Q: The target is a putative xylanase/chitin deacetylase from Bacteroidota, possibly just one domain of it: MRNYLIKSPWWLRAIYPNLTWEIPAMDKVVYLTFDDGPTPEITNWVIEQLAKHQALGTFFLIGKNVADNPSVYQQLKDAGHSIGNHTSNHLNGWKHTTKDYLENVKACQDLLADTKLFRPPYGRIKKSQAKALKQDYNIIMWDILSGDFDTSIDGERCYQNVVKHIQPGSIIVFHDSVKAWPRLQIALPKTLEYLKEKGFRMEAL

The starting binder is a nanobody: QVQLVESGGGLVQPGRSLRLSCAASGYTISSRIAAWYRQAPGKQRELVASIMLKGSTNYADSVKGRFTISRDNGKNTVYLQMNSLKPEDTAVYYCNVYSDDYWGQGTQVTVSS

The two are predicted to dock like this:
């Protein structure tokens, strides 16, 4: 059994009804999101791919990576993409106290421009953590997970995971990370071309 | 407890304008992804307009060009400016801060000749 779901099912949303899984929309619009950056070379390449298709994205950044790569972070901002908080050290919320989790989120926030977007690493957050964070953040989950982090599948499979489930308002997850690169480099350009062909706008959150 | 309060509805003649307001108690609405929905009698609730954190907006085709969603951070309020109202716009209007938990109570808009 794979340990992740491609399409977020109704029962998962029912457990976390106060989190954002998709954006209701009448128009053909989707929200491409990228977790775990900024990553030198890879994040720069993603910025170029999005620009090539007149698309904007949302990047959920790890605070440690922001501290290590401030110029790439600045390039994300200059390109007009949205920035979200992804904790400073990519913490699994189920394995940390609420106090420690919130301190790590704050450490990341201190490195970022004023953002109101947060995504829990692994999608794992305790209800107490979510209650505290929703005071100041839109907690962003997803509709579609590409699986680009999964070394057991190829980029074509990641592309198919995405396009088979796209709807107006979908929030779609990729990772601009070293681990995801072998699949991302194939899946992202194909997804962008598919979305353009189908008349979708690709906007930031 | 978080509440959303819609106001500004009323009875108006076709072609006139109304401005709806959505105010929140218990949290900051101006930092949220927000939307307006409407529900006519016997119909399902439908999205009318939405506004993202960076100000990008989406509109239903039936209201595009006539309605404008906006945000005032200083007043913790989201607005829907409704111009050139038509009888088909008659509905209860609800705001939502993009969470299933936070629906307003609604405000009635009635457009009749």
């Amino acid at each position: 059994m794979r340990n992740y779901l491609i399409k977020s099912p109704w029962w998962l949303r029912a457990i976390y009804p106060n989190l954002t899984w998709e954006i209701p929309a009448m128009d053909k619009v989707v929200y491409l999101t990228f977790d775990d950056g900024p990553t030198p070379e890879i994040t720069n390449w993603v910025i170029e791919q999005l620009a090539k298709h007149q698309a904007l994205g949302t990047f959920f950044l790890i605070g440690k990576n922001v501290a290590d790569n401030p110029s790439v972070y600045q390039q994300l901002k200059d390109a007009g993409h949205s920035i979200g908080n992804h904790t400073s050290n990519h913490l699994n919320g189920w394995k940390h106290t609420t106090k420690d989790y919130l301190e790590n989120v704050k450490a990341c926030q201190d490195l970022l421009a004023d953002t109101k977007l947060f995504r829990p690493p692994y999608g794992r957050i305790k209800k107490s953590q979510a209650k505290a964070l929703k005071q100041d953040y839109n907690i962003i989950m997803w509709d579609i997970l590409s699986g680009d982090f999964d070394t057991s599948i190829d980029g074509e499979r990641c592309y198919q995971n995405v396009v088979k489930h796209i709807q107006p308002g979908s929030i779609i997850v990729f990772h601009d990370s070293v681990k995801a690169w072998p699949r991302l480099q194939i899946a992202l350009p194909k997804t962008l071309e598919y979305l353009k062909e189908k008349g979708f706008r690709m906007e930031a959150l | 407890q978080v509440q959303l309060v819609e106001s500004g509805g009323g009875l108006v003649q076709p072609g006139r304008s109304l401005r709806l307001s959505c105010a929140a108690s218990g949290y900051t609405i101006s930092s949220r992804i927000a939307a307006w929905y409407r529900q006519a009698p016997g119909k399902q609730r439908e999205l009318v307009a939405s506004i993202m954190l960076k100000g990008s907006t989406n509109y239903a085709d039936s209201v595009k060009g006539r309605f404008t969603i906006s945000r005032d951070n200083g007043k913790n309020t989201v607005y829907l400016q409704m111009n050139s109202l038509k009888p088909e716009d008659t509905a209860v209007y609800y705001c939502n801060v993009y969470s299933d938990d936070y629906w307003g109570q609604g405000t009635q808009v009635t457009v009749s000749s």

How does it sit on the target?

A: It has no reliably predicted position. Every structure here is computed, and every binding outcome is inferred from those structures rather than measured. Numbering runs sequentially along each chain, without an antibody scheme.

Q: Do the binder changes I33E in CDR1 and Y98D and Y102P in CDR3 help or hurt?

A: They are predicted to hurt relative to the parent, meaning the best design so far. Two large, uncharged side chains become acids and proline restricts the backbone, but neither design is placed well enough to show a cause.

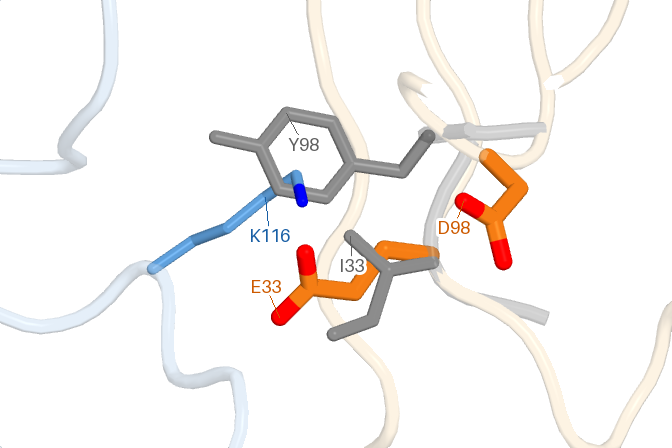
Binder changes Y98D and I33E near target K116, with the old binder overlaid on the new pose, old side chains gray, new ones orange and target residues blue. Only one of the repeated predictions is pictured each time, with dashes for its possible hydrogen bonds; the description keeps to bonds found in a majority of the models.

Q: What is the expected outcome of K54T and S56A in CDR2?

A: Probably unchanged binding. Removing a positive charge at 54 and a hydroxyl at 56 leaves the placement unresolved, and the parent stays.

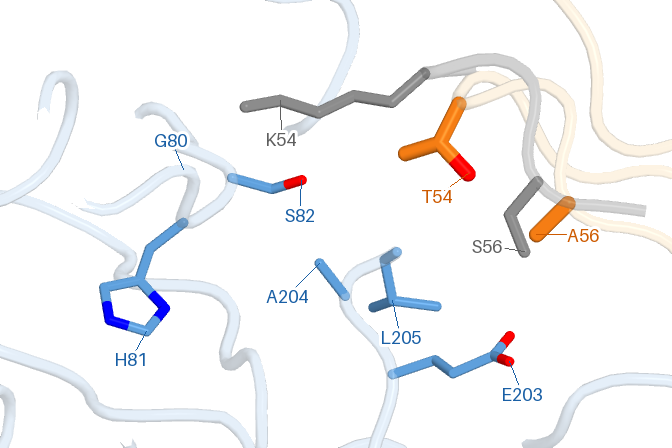
K54T and S56A with target S82, E203, A204 and L205.

Q: Does a design with M52R and L53Q, also in CDR2, bind more tightly than the parent?

A: No, predicted binding is weaker. Making two hydrophobic residues polar may remove useful packing surface, though no dependable contacts confirm this.

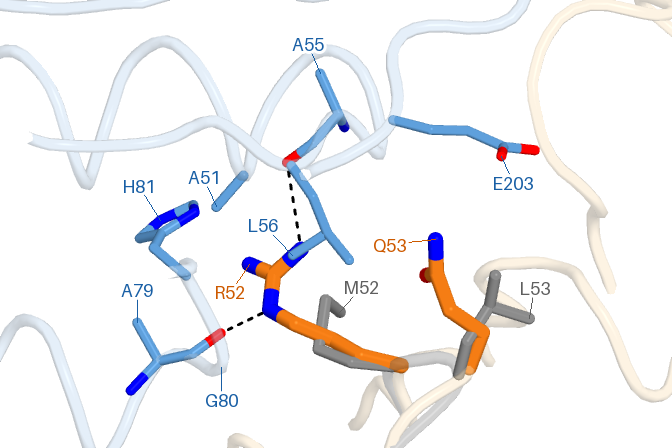
M52R and L53Q near target H81 and E203, with the old binder overlaid on the new pose.

Q: Rank R32Y, in CDR1, against the parent: which binds more strongly?

A: The parent, as modelled. An aromatic ring replaces a flexible, positive side chain, but the uncertain pose offers no explanation.

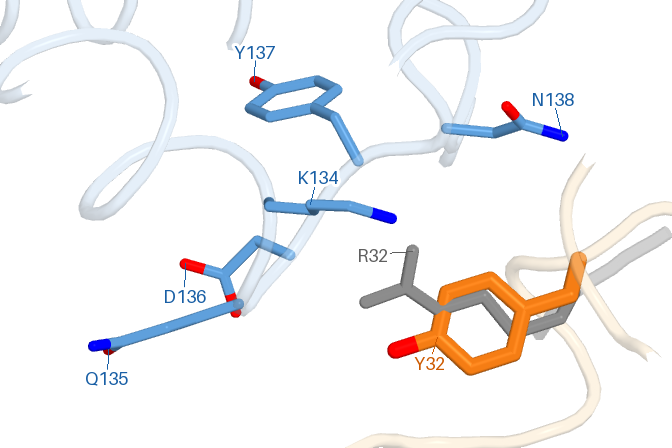
R32Y beside target K134 through N138.

Q: Does I33P help or hurt?

A: It hurts in the prediction. Proline removes a backbone hydrogen-bond donor and constrains CDR1, though the contacts remain unknown.

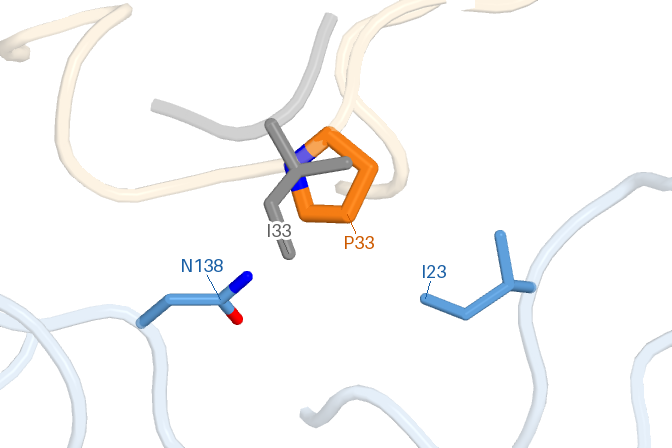
I33P with target I23 and N138.

Q: What should we expect from S31L in the same loop?

A: Probably diminished binding. Trading a small polar side chain for a hydrophobic one yields no clear docking position, so the cause stays open.

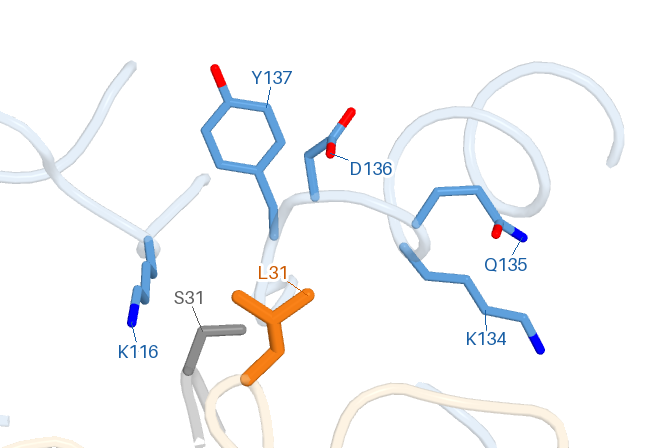
S31L with target K116 and K134 through Y137.

Q: Do R32P, M52W and D100Q, one in each CDR, tighten binding?

A: No, modelled binding is weaker. A stiffer backbone, a bulky ring and lost charges arrive together, and their effects cannot be separated.

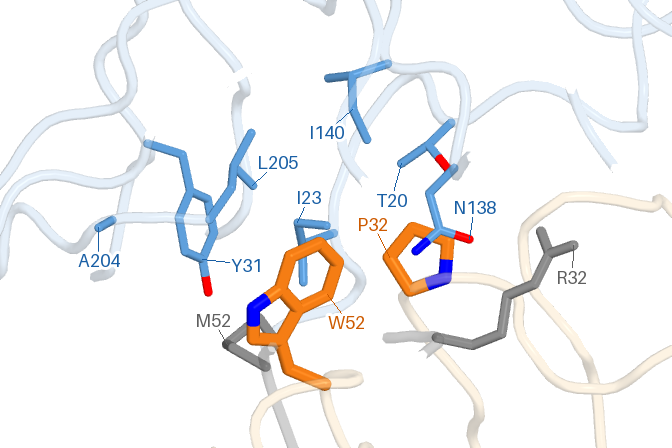
M52W and R32P with target I23, Y31, N138 and L205.

Q: Which ranks higher, I33D or the parent?

A: The parent is predicted to bind more strongly. Aspartate and proline each do worse alone, suggesting that isoleucine suits this position, whether for packing or loop shape.

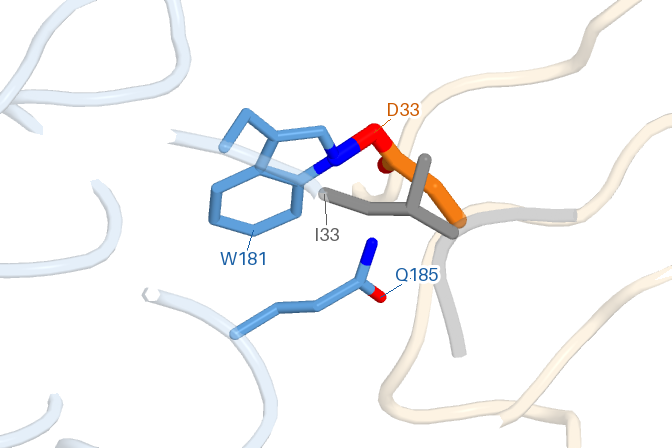
I33D near target W181 and Q185, with the old binder overlaid on the new pose.

Q: Do I33Y, L53Q and Y98M together help or hurt?

A: They are expected to hurt. Position 33 grows, 53 turns polar and 98 loses its ring, with no trustworthy pose to say which matters. The starting design remains the parent.

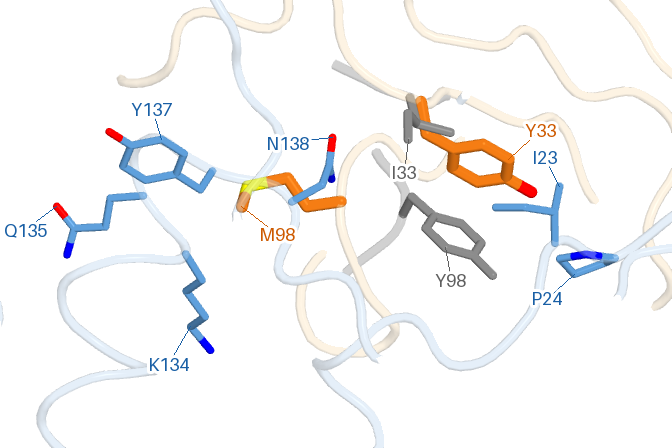
Y98M and I33Y near target I23, P24 and N138, with the old binder overlaid on the new pose.

Q: What is the expected outcome of S99N in CDR3, where serine has no established contacts?

A: Probably improved binding, and the change carries forward. The binder now has a defined pose, with N99 resting against target L19 and T20 and hydrogen-bonding to their backbone. The longer amide plausibly reaches groups that serine cannot.

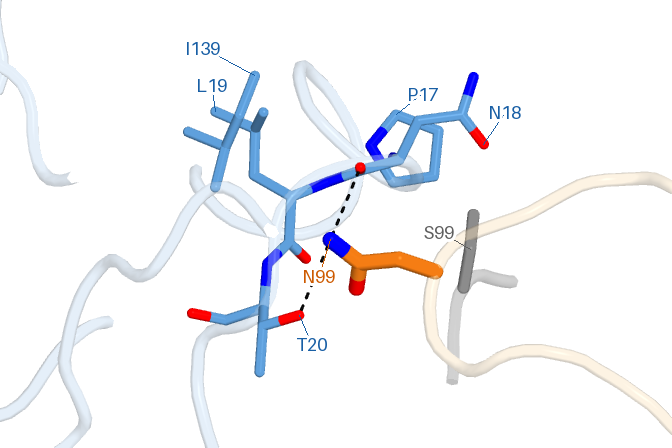
S99N with target P17 through T20.

Q: In this parent, binder Y98 lies against target T20, E22, I23 and P24 and hydrogen-bonds to the E22 backbone, while D101 grazes target N18. Do Y98S and D101L tighten binding?

A: No, predicted binding is far weaker, and the pose becomes uncertain again. Losing tyrosine's broad contact is the likelier cause, although D101L may contribute.

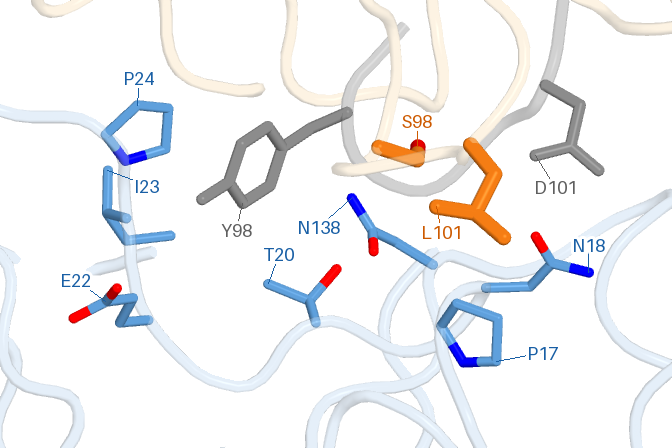
Y98S and D101L with target N18, T20, E22, I23 and P24.

Q: Binder S31 touches target K116 and bonds through its backbone to target N138; Y59, in CDR2, brushes target M26 and D27. How does S31W with Y59R rank against the parent?

A: They look equivalent in the prediction, so neither change is kept. W31 adds packing against target D136 through N138, while R59 stays peripheral. Binder I33 and S50 gain contact with target P24, but binder R32 and I33 lose hydrogen bonds, so gains and losses may cancel.

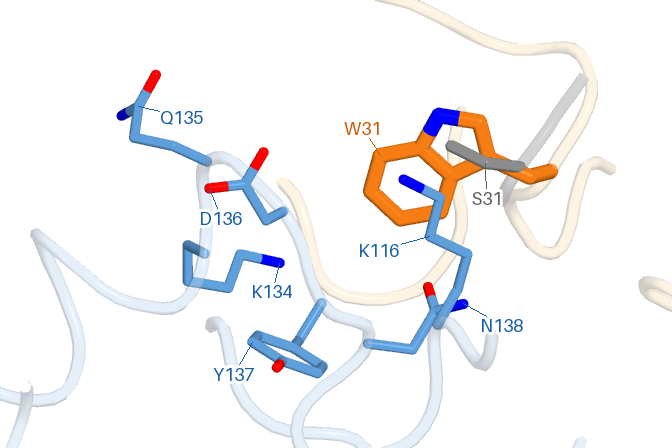
S31W with target K116 and D136 through N138.

Q: Binder N58, in CDR2, sits against target A25 and hydrogen-bonds to target Y31. Does N58F help or hurt?

A: It hurts predicted binding greatly, leaving no reliable placement. The ring may be too bulky here, and it cannot make that hydrogen bond.

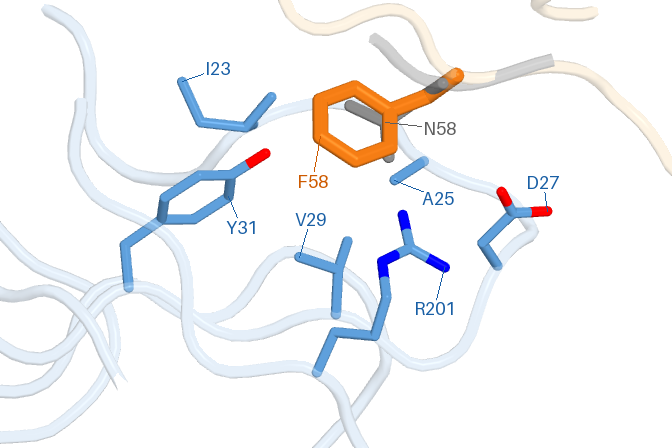
N58F with target A25, D27, V29 and Y31.

Q: Binder S31 still meets target K116 and N138, and D100 only skims target N18 and K134. What is expected from S31D with D100H?

A: Probably improved binding, and both are kept. D31 retains the old contacts and adds a salt bridge to K116, while H100 leans on K134. Backbone hydrogen bonds also appear from binder K54 to target L205 and from binder Y59 to target D27. Charge pairing could explain why aspartate fares better than leucine or tryptophan at 31, but its effect is not isolated.

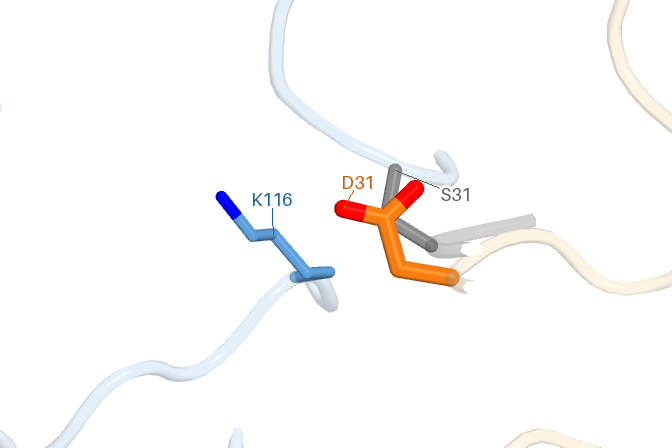
S31D with target K116.

Q: Binder R32 hydrogen-bonds to the target backbone at K134, Q135 and Y137. K54 contacts target S82, A204 and L205, and N58 still meets target A25 and Y31. Do R32F, K54S and N58T tighten binding?

A: Yes, in the prediction, and all three carry forward. F32 lies against target D136, Y137 and N138. S54 keeps the backbone bond to L205 and adds a hydrogen bond to the A204 backbone. T58 makes only glancing contacts, and binder N99 loses its bond to target L19.

The bond to Y31 thus seems dispensable, pointing to bulk as the trouble with N58F. No single change earns the credit, especially as the similar R32Y does worse in the starting design.

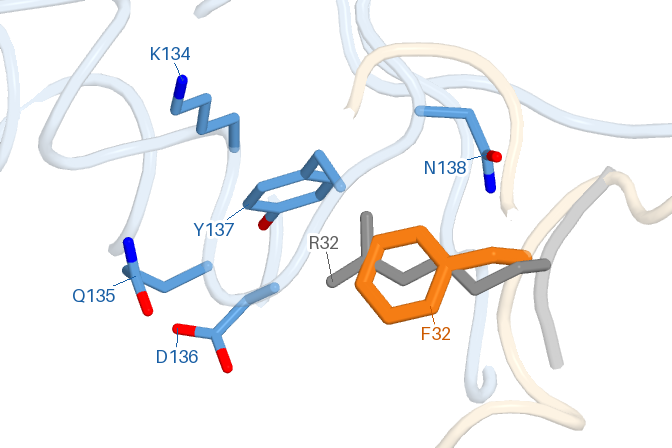
R32F beside target K134 through N138.

Q: Binder M52 nestles against target I23, Y31 and L205. Which binds more strongly, M52V or the parent?

A: Neither, as modelled, so methionine stays. Valine reaches the same residues, and binder T58 gains contact with target D27. This patch apparently accepts a smaller hydrophobic side chain.

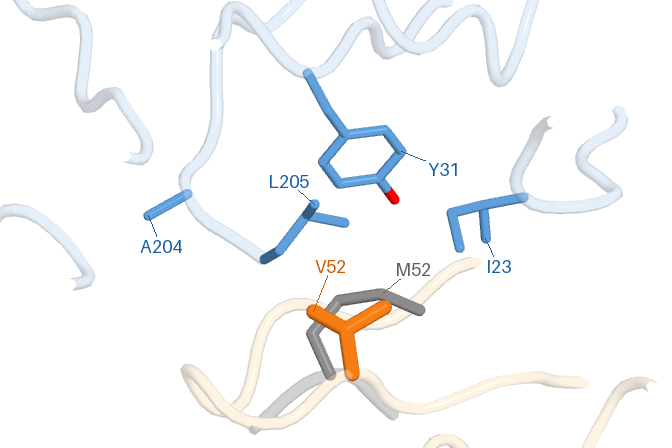
M52V with target I23, Y31, A204 and L205.

Q: Binder S30, in CDR1, has no consistent contact with the target. Does S30T help or hurt?

A: It is predicted to help and is kept. Threonine makes no consistent contact either, so the interface does not explain the gain.

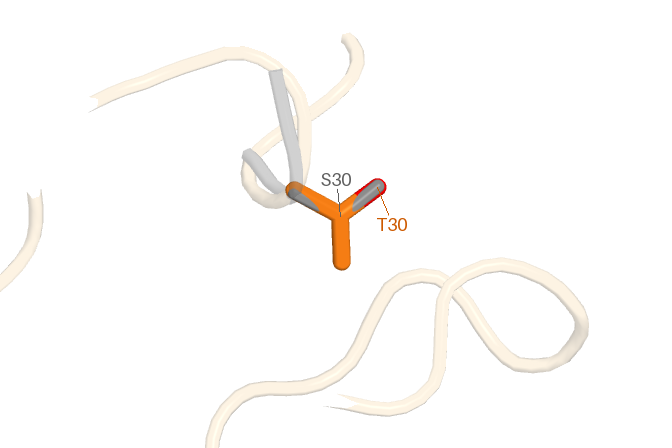
S30T, with no target residue close enough to draw.

Q: Which design is best overall?

A: The one carrying S30T, S31D, R32F, K54S, N58T, S99N and D100H: QVQLVESGGGLVQPGRSLRLSCAASGYTITDFIAAWYRQAPGKQRELVASIMLSGSTTYADSVKGRFTISRDNGKNTVYLQMNSLKPEDTAVYYCNVYNHDYWGQGTQVTVSS

Its predicted binding is far better than the start's, and its interface is confidently modelled.

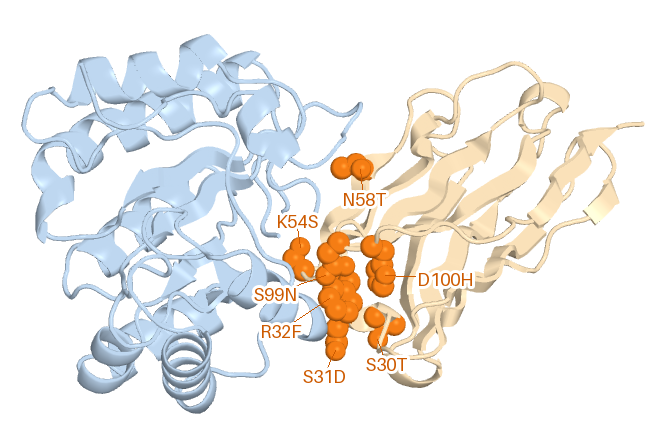
The final complex, with the target pale blue, the binder pale orange and side chains that differ from the start as orange spheres.

Q: What does this target want from a binder?

A: The predictions favor hydrophobic packing surrounded by polar contacts. Aromatic Y98 covers target I23 and P24, with framework L47 also touching P24. Methionine or valine at 52 meets target I23, Y31 and L205, and L53 rests on target K116 and L117.

In CDR1, the favored combination has threonine at 30, an acid at 31 facing target K116, and F32 and I33 against target N138. In CDR2, small polar residues fit: S54 bonds to target A204 and L205, S56 to target E203, and the T57 backbone to target R201, while T58 touches target A25. Target D27 pairs with framework K64 and the binder's Y59 backbone, despite the like charge of binder D61 nearby. Asparagine at 99 is favored too, although neither it nor H100 is among the final design's main contacts.

The predictions argue most against a bulky ring at 58 and, with less certain attribution, against losing Y98. They also disfavor proline or an acid at 33, and making 52 and 53 polar together.